How can an antibody grip a surface where charged and oily groups sit side by side? This site on a head-tail adaptor protein from an unclassified Sphingomonas mixes arginines and aspartates with aromatic rings and prolines, across strands and loops. A binder has to cover the nonpolar patches without leaving buried polar groups short of partners.

The target sequence is: MQAGKYNRRIAIYRPVPVSDGVGGQTEDWRLIGHRRVRGRPVGGSQSDVSGMLADQQSWRIEMRKMDIRTGYRVVLDGARYRVRSAVDPDGGRRDLVVLIDMELPE

The starting antibody Fv is: VH: QVQLQESGPGLVAPSQSLSITCTVSGFSLTDATVNWVRQPPGKGLEWLGMIVYSGIGLYNSALKSRLSISKDNSKSQVFLKMNSLHTDDTARYYCARNGFPGIAYWGQGTTLTVSS VL: DIVLTQSPASLSASVGETVTITCRASGNIHGLVAWYQQKQGKSPQLLVYSASSLADGVPSRFSGSGSGTQYSLKINSLQPEDFGSYYCQHMFSYPYTFGGGTKLEIK

Predicted structure:
Amino acid sequence: MQAGKYNRRIAIYRPVPVSDGVGGQTEDWRLIGHRRVRGRPVGGSQSDVSGMLADQQSWRIEMRKMDIRTGYRVVLDGARYRVRSAVDPDGGRRDLVVLIDMELPE
Amino acid sequence: QVQLQESGPGLVAPSQSLSITCTVSGFSLTDATVNWVRQPPGKGLEWLGMIVYSGIGLYNSALKSRLSISKDNSKSQVFLKMNSLHTDDTARYYCARNGFPGIAYWGQGTTLTVSS
Amino acid sequence: DIVLTQSPASLSASVGETVTITCRASGNIHGLVAWYQQKQGKSPQLLVYSASSLADGVPSRFSGSGSGTQYSLKINSLQPEDFGSYYCQHMFSYPYTFGGGTKLEIK
Repeated sequence: MQAGKYNRRIAIYRPVPVSDGVGGQTEDWRLIGHRRVRGRPVGGSQSDVSGMLADQQSWRIEMRKMDIRTGYRVVLDGARYRVRSAVDPDGGRRDLVVLIDMELPE
Repeated sequence: QVQLQESGPGLVAPSQSLSITCTVSGFSLTDATVNWVRQPPGKGLEWLGMIVYSGIGLYNSALKSRLSISKDNSKSQVFLKMNSLHTDDTARYYCARNGFPGIAYWGQGTTLTVSS
Repeated sequence: DIVLTQSPASLSASVGETVTITCRASGNIHGLVAWYQQKQGKSPQLLVYSASSLADGVPSRFSGSGSGTQYSLKINSLQPEDFGSYYCQHMFSYPYTFGGGTKLEIK
């Protein structure tokens, strides 16, 4: 609940399913807004498991409450992220704590 | 105030390697993304790649085999290394930081000439 | 890789005119487009991000628009300081390619 410095801007996209005309669907994206946020990197460890290394790069961000949910896309510092969770930390209905995980290329 | 400053060798012979250093101030590399972009004389901009806060490098696929980006957080430095230089690699090389969903902060760039 | 095609490649216009520069993507980039201005001998400067949002300090005579694969930068009432080159860039998928550029000359 700290008033003060924002230090990051993010762009937020909502997934929009689009019919492919044959009973399936594809995914499109709709920009729903930009926000000034506070954030810090969290997690970001590489697991040493046989044959399937995963390297999660994650952020914890604090922002004013808005329609942001699991599966939304966030662009932060030039990299793409997917929203893992968005929770109201104290039930005050003003703020959200949002966890986002980087989308890495193959 | 965010600042980035590139420094490099200026002139390098073909087939040799390039190393350019980007020294940053006004922000921490532990929570920022730095891009490398080049511009051949009289031509457009080419995105080379970027290094994210965690140190993962993401590269232009056309150059990936001979390009490496790394950093030293404690020295506030980002490094661009490129092997097997050709005369076509002659360009102005920029390091640049994201600030919006775009690249908002640019260094002045440093010129590399690849010539015998 | 997504290819961005800018048009026109060069353009001459007078002070006070309105010009439009286009950027066409080879695939849907979902509004993840930035526009940059580069004056002769200088570094690029961000003008527009996310297709239509102005970066801080950019005059309101600049505007961006578009969706899908078609995007535009419009400059109303050209000023002498607007000459230079303009580039679009997408940030939808790696690599984050630039368009070929548009050189704007003011007469």

Every structure and binding effect here is a computer prediction, with no measurement behind it. Numbering runs sequentially along each chain, without an antibody numbering scheme. Binder residues are marked heavy or light, and unmarked ones belong to the target. Each round edits the parent sequence, the best design up to that point.

## Round 1: Three loops

What happens when heavy D31T, heavy I56L and light H30Y are made together? The set is predicted to be harmless, and the parent sequence stays. Heavy T31 trades the aspartate's salt bridge with target R8 for a hydrogen bond, while heavy L56 still rests against Q57. Light Y30 keeps the packing on D28 and W29, but hydrogen-bonds to Y13 through its backbone instead of bonding to D28. These exchanges may roughly balance.

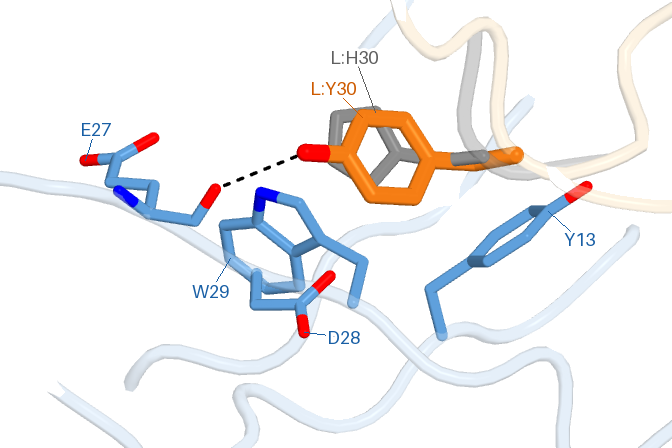
Light H30Y beside target Y13, D28 and W29, with the old side chain gray, the new one orange and target residues blue. These views use one predicted model apiece and draw its polar contacts as dashes; only those that persist from model to model count as bonds in the text.

## Round 2: Two heavy-chain rings

How does the design respond to heavy Y53F in CDR-H2 with heavy F100V in CDR-H3? Predicted affinity rises, and both edits enter the parent sequence. Without the hydroxyl, heavy F53 gives up a hydrogen bond to the target S58 backbone, but keeps P41, Q57 and W59 and adds M102. Heavy V100 only grazes R9, where the phenylalanine packed. A plain ring may suit the largely nonpolar patch around W59, though either edit could be responsible.

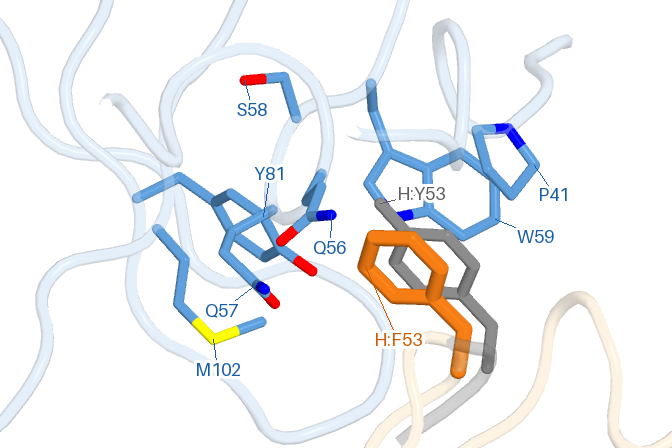
Heavy Y53F among target P41, Q57, S58, W59 and M102.

## Round 3: Heavy 50 and light 96

What do heavy M50I and light Y96W do as a pair? They are predicted to be harmful and are dropped. The branched isoleucine loses methionine's contact with target A79. The tryptophan still lies against G78 but lacks tyrosine's hydrogen bond to that backbone. Nearby, heavy N98 gains a bond to the D77 backbone and heavy T33 loses its packing on D77. The new shapes may fit this target loop less well.

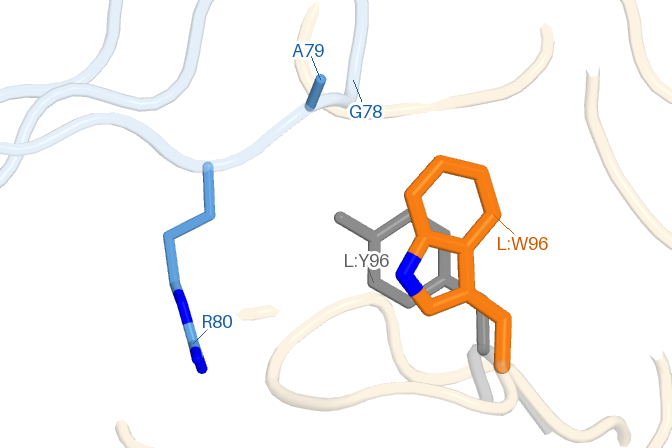
Light Y96W next to target G78, A79 and R80.

## Round 4: Along CDR-L3

Does the combination of light F92L, S93A and Y96E change binding? Predicted affinity holds about level, so the parent sequence stands. Light L92 keeps its backbone hydrogen bond to target R80 but loses the ring's packing on W29 and R73. Light A93, like the serine, hardly meets R80. Light E96 loses the bond to G78, which suggests that this bond alone does not explain round 3.

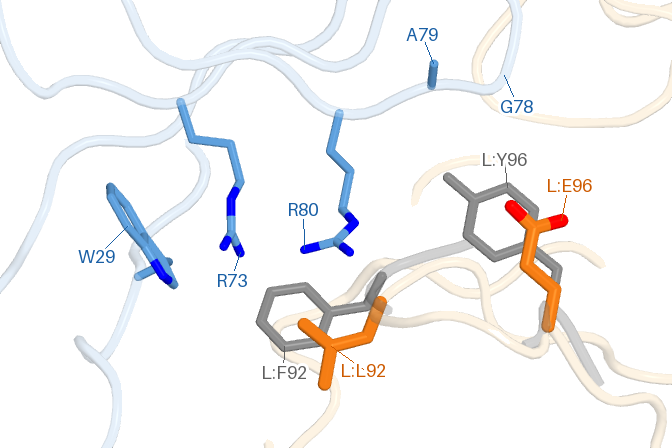
Light F92L and Y96E with target W29, R73, G78 and R80.

## Round 5: Light 32 and 50

What follows from enlarging two side chains with light L32F and S50T? The design is predicted to bind about as well, and neither edit is kept. Light F32 adds target R73 to the leucine's contacts with Y13 and V75, and light T50 preserves the hydrogen bond to H34. Gains elsewhere at A11 and H34 come with losses at A79 and between light H30 and Y13, so the bulk seems mainly to redistribute contacts.

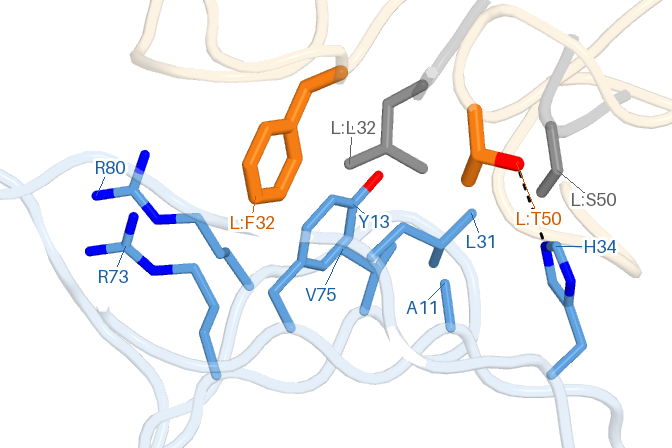
Light L32F and S50T near target Y13, H34, R73 and V75.

## Round 6: Across both chains

Where do heavy S54T, light S50G and light Y94D take the design? Predicted affinity falls sharply, and all three are discarded. In the parent sequence, heavy S54 hydrogen-bonds to target Q57, light S50 to H34, and light Y94 packs on P105. Glycine cannot supply a side-chain bond, and aspartate is a poor substitute for a ring against proline. These are only possible causes, because the edited complex has no reliable structure.

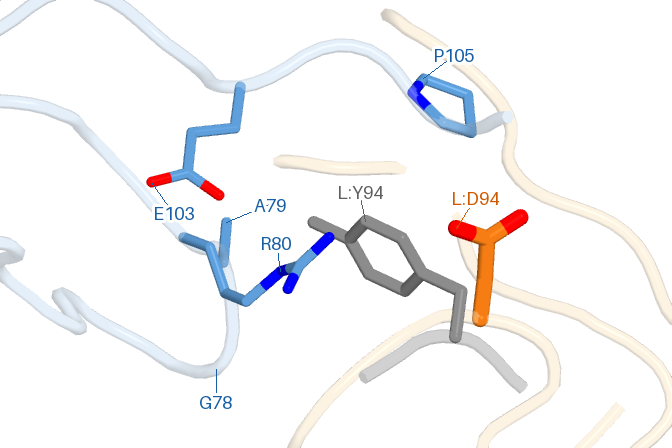
Light Y94D with target R80, E103 and P105.

## Round 7: Proline in CDR-H3

What does heavy P101Y do alone? This design is predicted to bind worse, so the proline stays. Tyrosine packs on target A11 and H34, which proline only brushes, but heavy F53 loses M102. The local contacts do not explain the result. Proline restricts backbone motion and may help hold the loop in shape.

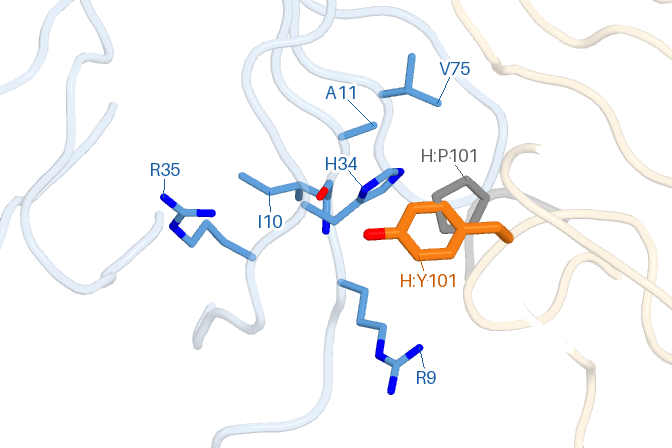
Heavy P101Y facing target R9, A11 and H34.

## Round 8: Histidine in CDR-L1

How does light H30Y fare without its companions from round 1? It is predicted to be harmless and is not adopted. Both rings pack on target D28 and W29, hydrogen-bond to D28 and allow a backbone bond to Y13. Tyrosine loses the packing on Y13 and a bond to the W29 backbone, and light F92 slips off W29. Either polar ring appears adequate here.

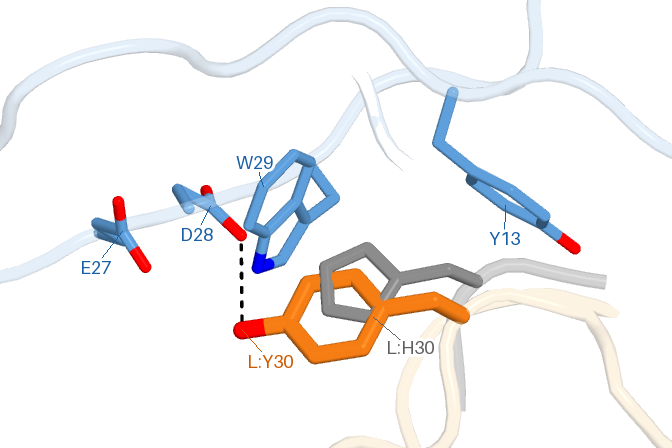
Light H30Y alongside target Y13, D28 and W29.

## Round 9: A hydroxyl in CDR-H1

Does heavy A32S make a difference? The edit is predicted to be helpful and joins the parent sequence. Alanine lies at the margin of target D77, and serine lightly touches both D77 and R8. A small polar group may suit these charged neighbors, but no new hydrogen bond appears to account for the gain.

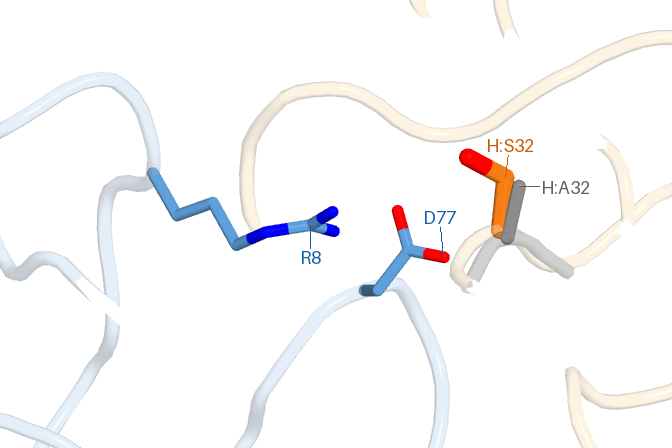
Heavy A32S near target R8 and D77.

## Round 10: Heavy 53 and 100

What comes of heavy F53N with heavy V100Y? Predicted affinity falls, and the parent sequence is unchanged. Heavy N53 bonds to the target Q56 backbone and still meets W59, but gives up P41, Q57 and M102. Heavy Y100 restores ring packing on R9. Together with round 2, this suggests a preference for a nonpolar ring at heavy 53, a small residue at heavy 100, or both.

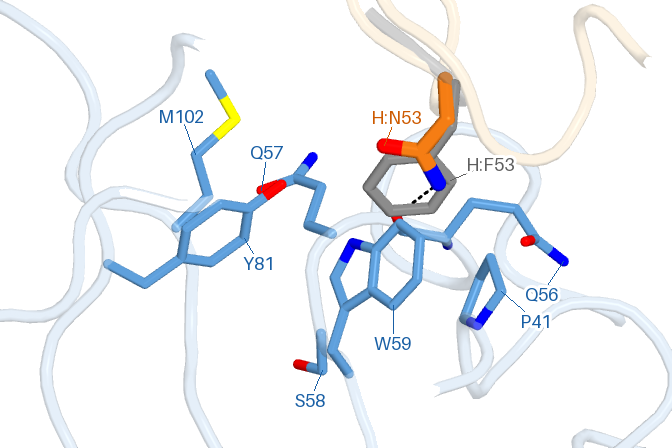
Heavy F53N amid target P41, Q56, Q57, W59 and M102.

## Round 11: A framework position

What is the effect of light Y49N, just outside CDR-L2? It is predicted to be harmful, so tyrosine remains. The tyrosine both hydrogen-bonds to target R9 and packs against it. The shorter asparagine bonds to H34 instead, and light L32 loses V75. Arginine pairs well with aromatic rings, and a hydrogen bond elsewhere apparently cannot replace that pairing.

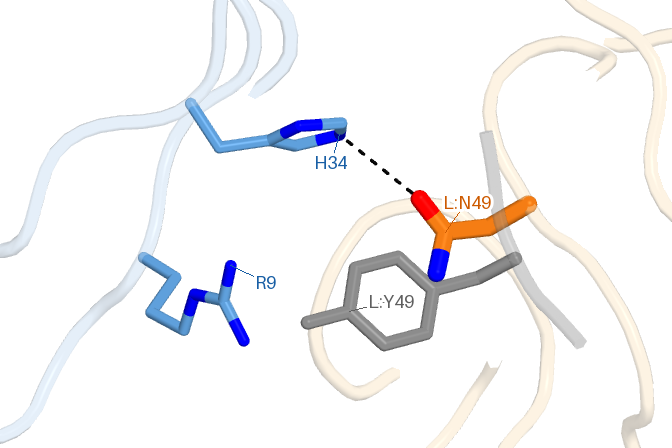
Light Y49N with target R9 and H34.

## Round 12: The start of CDR-H3

How do heavy R97Y and G99S affect the complex? The pair is predicted to bind worse and is set aside. Tyrosine removes a positive charge from near target R8, which ought to ease repulsion, but finds no stable contact. Serine, like glycine, only skims R9 and D77. Heavy T33 loses a backbone hydrogen bond to D77, hinting that the original residues support the surrounding loops.

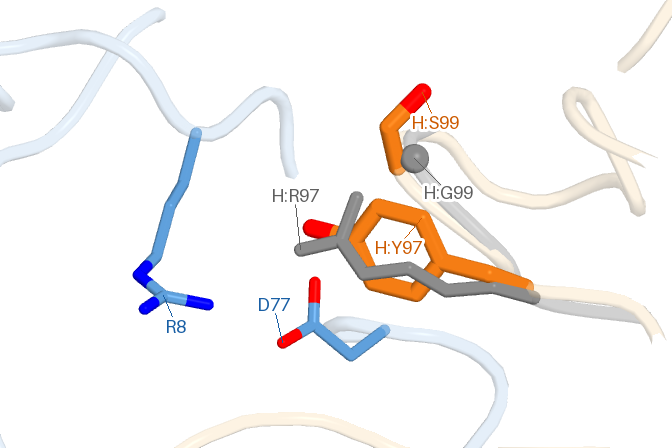
Heavy R97Y and G99S near target R8 and D77.

## Round 13: An acid in CDR-L2

What does a negative charge do when introduced by light S53E? Predicted affinity stays much the same, and the edit is left out. Serine scarcely reaches target H34, whereas glutamate packs on it and forms a salt bridge with R9. The cost of stripping water from the two charges may cancel their attraction.

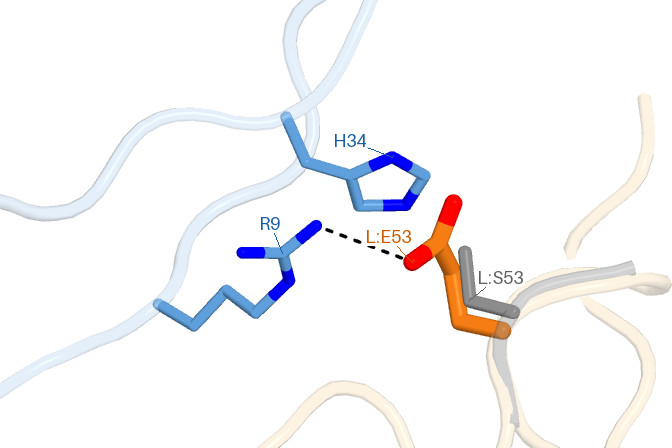
Light S53E beside target R9 and H34.

## Round 14: Two isomers and an arginine

What results from heavy I56L, light L32I and light Y96R together? Predicted affinity rises, and all three pass into the parent sequence. Light I32 adds target W29 to its contacts with Y13 and V75. Light R96 keeps the hydrogen bond to the G78 backbone, while heavy L56 eases away from Q57 and L104. Heavy P101 now packs on A11, and light Y49 on H34. A closer nonpolar fit is plausible, but no single edit can take the credit.

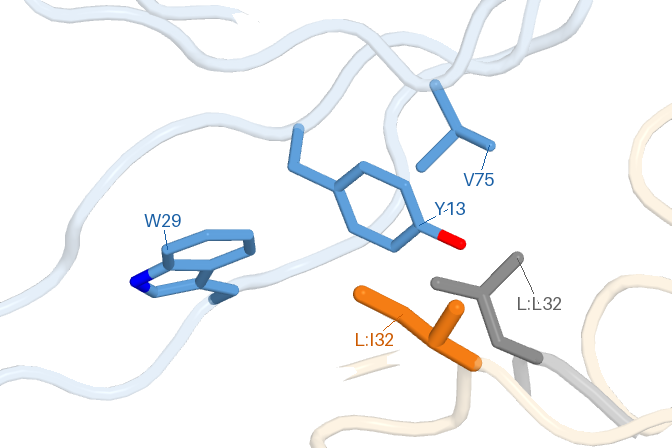
Light L32I among target Y13, W29 and V75.

## Round 15: Two rings and an acid

Do heavy L58F, light S53E and light F92Y shift the balance? They are predicted to be harmless, and none is carried forward. Heavy F58 extends the leucine's contact with target P105 to M102 and L104, and light E53 again pairs with R9. However, light Y92 loses W29 and heavy V100 loses the packing it has by now made on R9. The losses may offset the wider coverage.

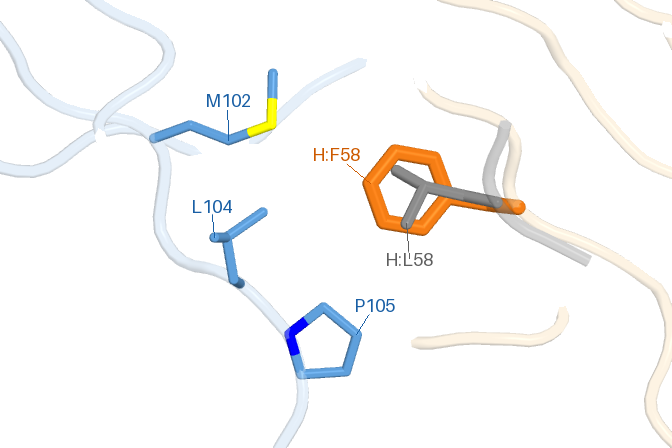
Heavy L58F against target M102, L104 and P105.

## Round 16: Heavy 32 and 56

How does the design take heavy S32E with heavy L56V? It is predicted to bind far worse, and both edits are rejected. In the parent sequence, heavy S32 lies near target R8 and D77, and heavy L56 lightly touches Q57 and L104. Glutamate might crowd its site or repel D77, and valine shortens an already loose contact. No dependable pose emerges to test either idea.

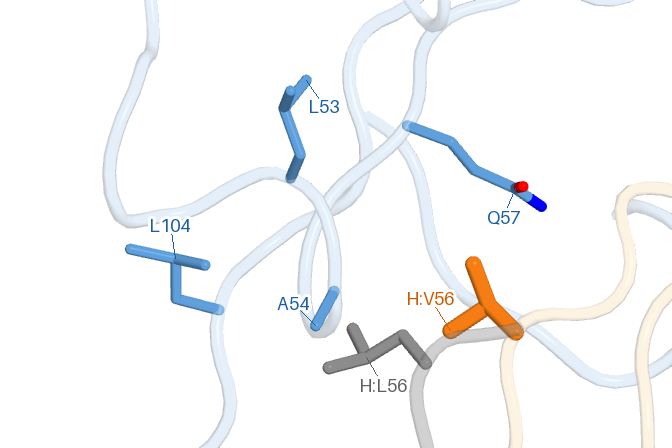
Heavy L56V with target Q57 and L104.

## Round 17: A hydroxyl in CDR-L3

What does light F92Y contribute by itself? Predicted affinity is essentially unchanged, and phenylalanine stays. Tyrosine keeps the packing and backbone hydrogen bond with target R80 but loses W29. As with leucine in round 4, the backbone bond survives, which may explain this position's tolerance.

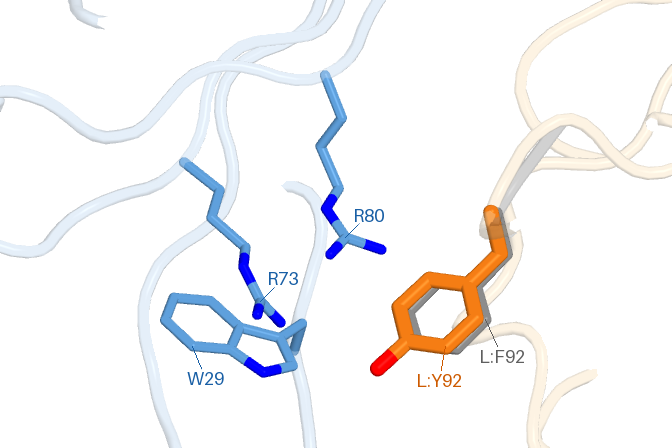
Light F92Y near target W29, R73 and R80.

## Round 18: CDR-L1 with CDR-L3

What happens when light H30Y, F92Y and S93N are combined? The set is predicted to be harmful and is not kept. Light Y30 still packs on target D28 and W29 but loses histidine's hydrogen bonds to them, and light N28 also loses its bond to D28. Light Y92 again leaves W29, while light N93 remains marginal to R80. Each tyrosine was tolerated alone, so their losses may add up, though the asparagine or changes in the parent since round 8 could also matter.

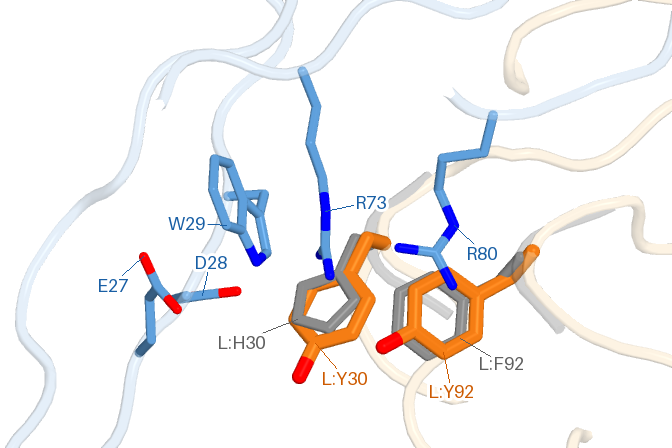
Light H30Y and F92Y around target D28, W29 and R80.

## What the target asks of a binder

The best design comes from round 14 and is predicted to bind far better than the start. It carries heavy A32S, Y53F, I56L and F100V, with light L32I and Y96R.

Its sequence is: VH: QVQLQESGPGLVAPSQSLSITCTVSGFSLTDSTVNWVRQPPGKGLEWLGMIVFSGLGLYNSALKSRLSISKDNSKSQVFLKMNSLHTDDTARYYCARNGVPGIAYWGQGTTLTVSS VL: DIVLTQSPASLSASVGETVTITCRASGNIHGIVAWYQQKQGKSPQLLVYSASSLADGVPSRFSGSGSGTQYSLKINSLQPEDFGSYYCQHMFSYPRTFGGGTKLEIK

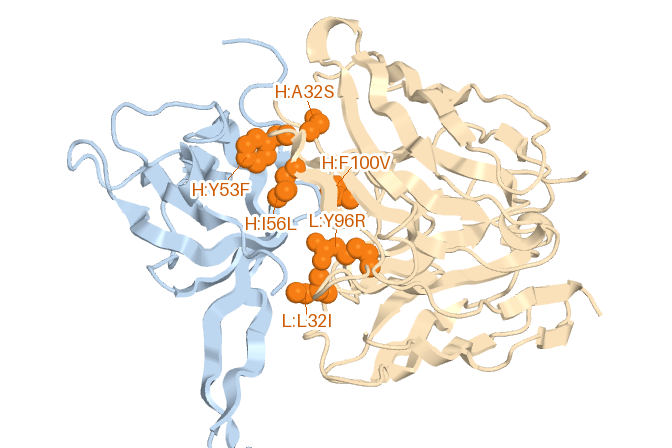
The final complex, with the target pale blue, the binder pale orange and side chains that differ from the start as orange spheres.

The predictions favor nonpolar cover on the target's nonpolar patches: phenylalanine at heavy 53 over P41 and W59, isoleucine at light 32 against Y13, W29 and V75, and heavy L58 with light Y94 on P105. These choices rest on grouped edits. Single edits give firmer support to tyrosine at light 49 against R9, proline at heavy 101 and serine at heavy 32.

Polar partners complete the modelled interface. Heavy D31 pairs with R8, heavy T33 with D77 and heavy S54 with Q57. Light N28 and H30 bond to D28, light S50 to H34, light R96 to the G78 backbone, and the backbone of light 92 to R80.

The predictions argue against shrinking light Y49 or replacing heavy P101 with a large ring. They also counsel caution with acids at heavy 32 and light 94, each part of a set that lost heavily. An extra salt bridge or broader contact does not by itself raise predicted affinity, so judge each edit by what the whole interface keeps.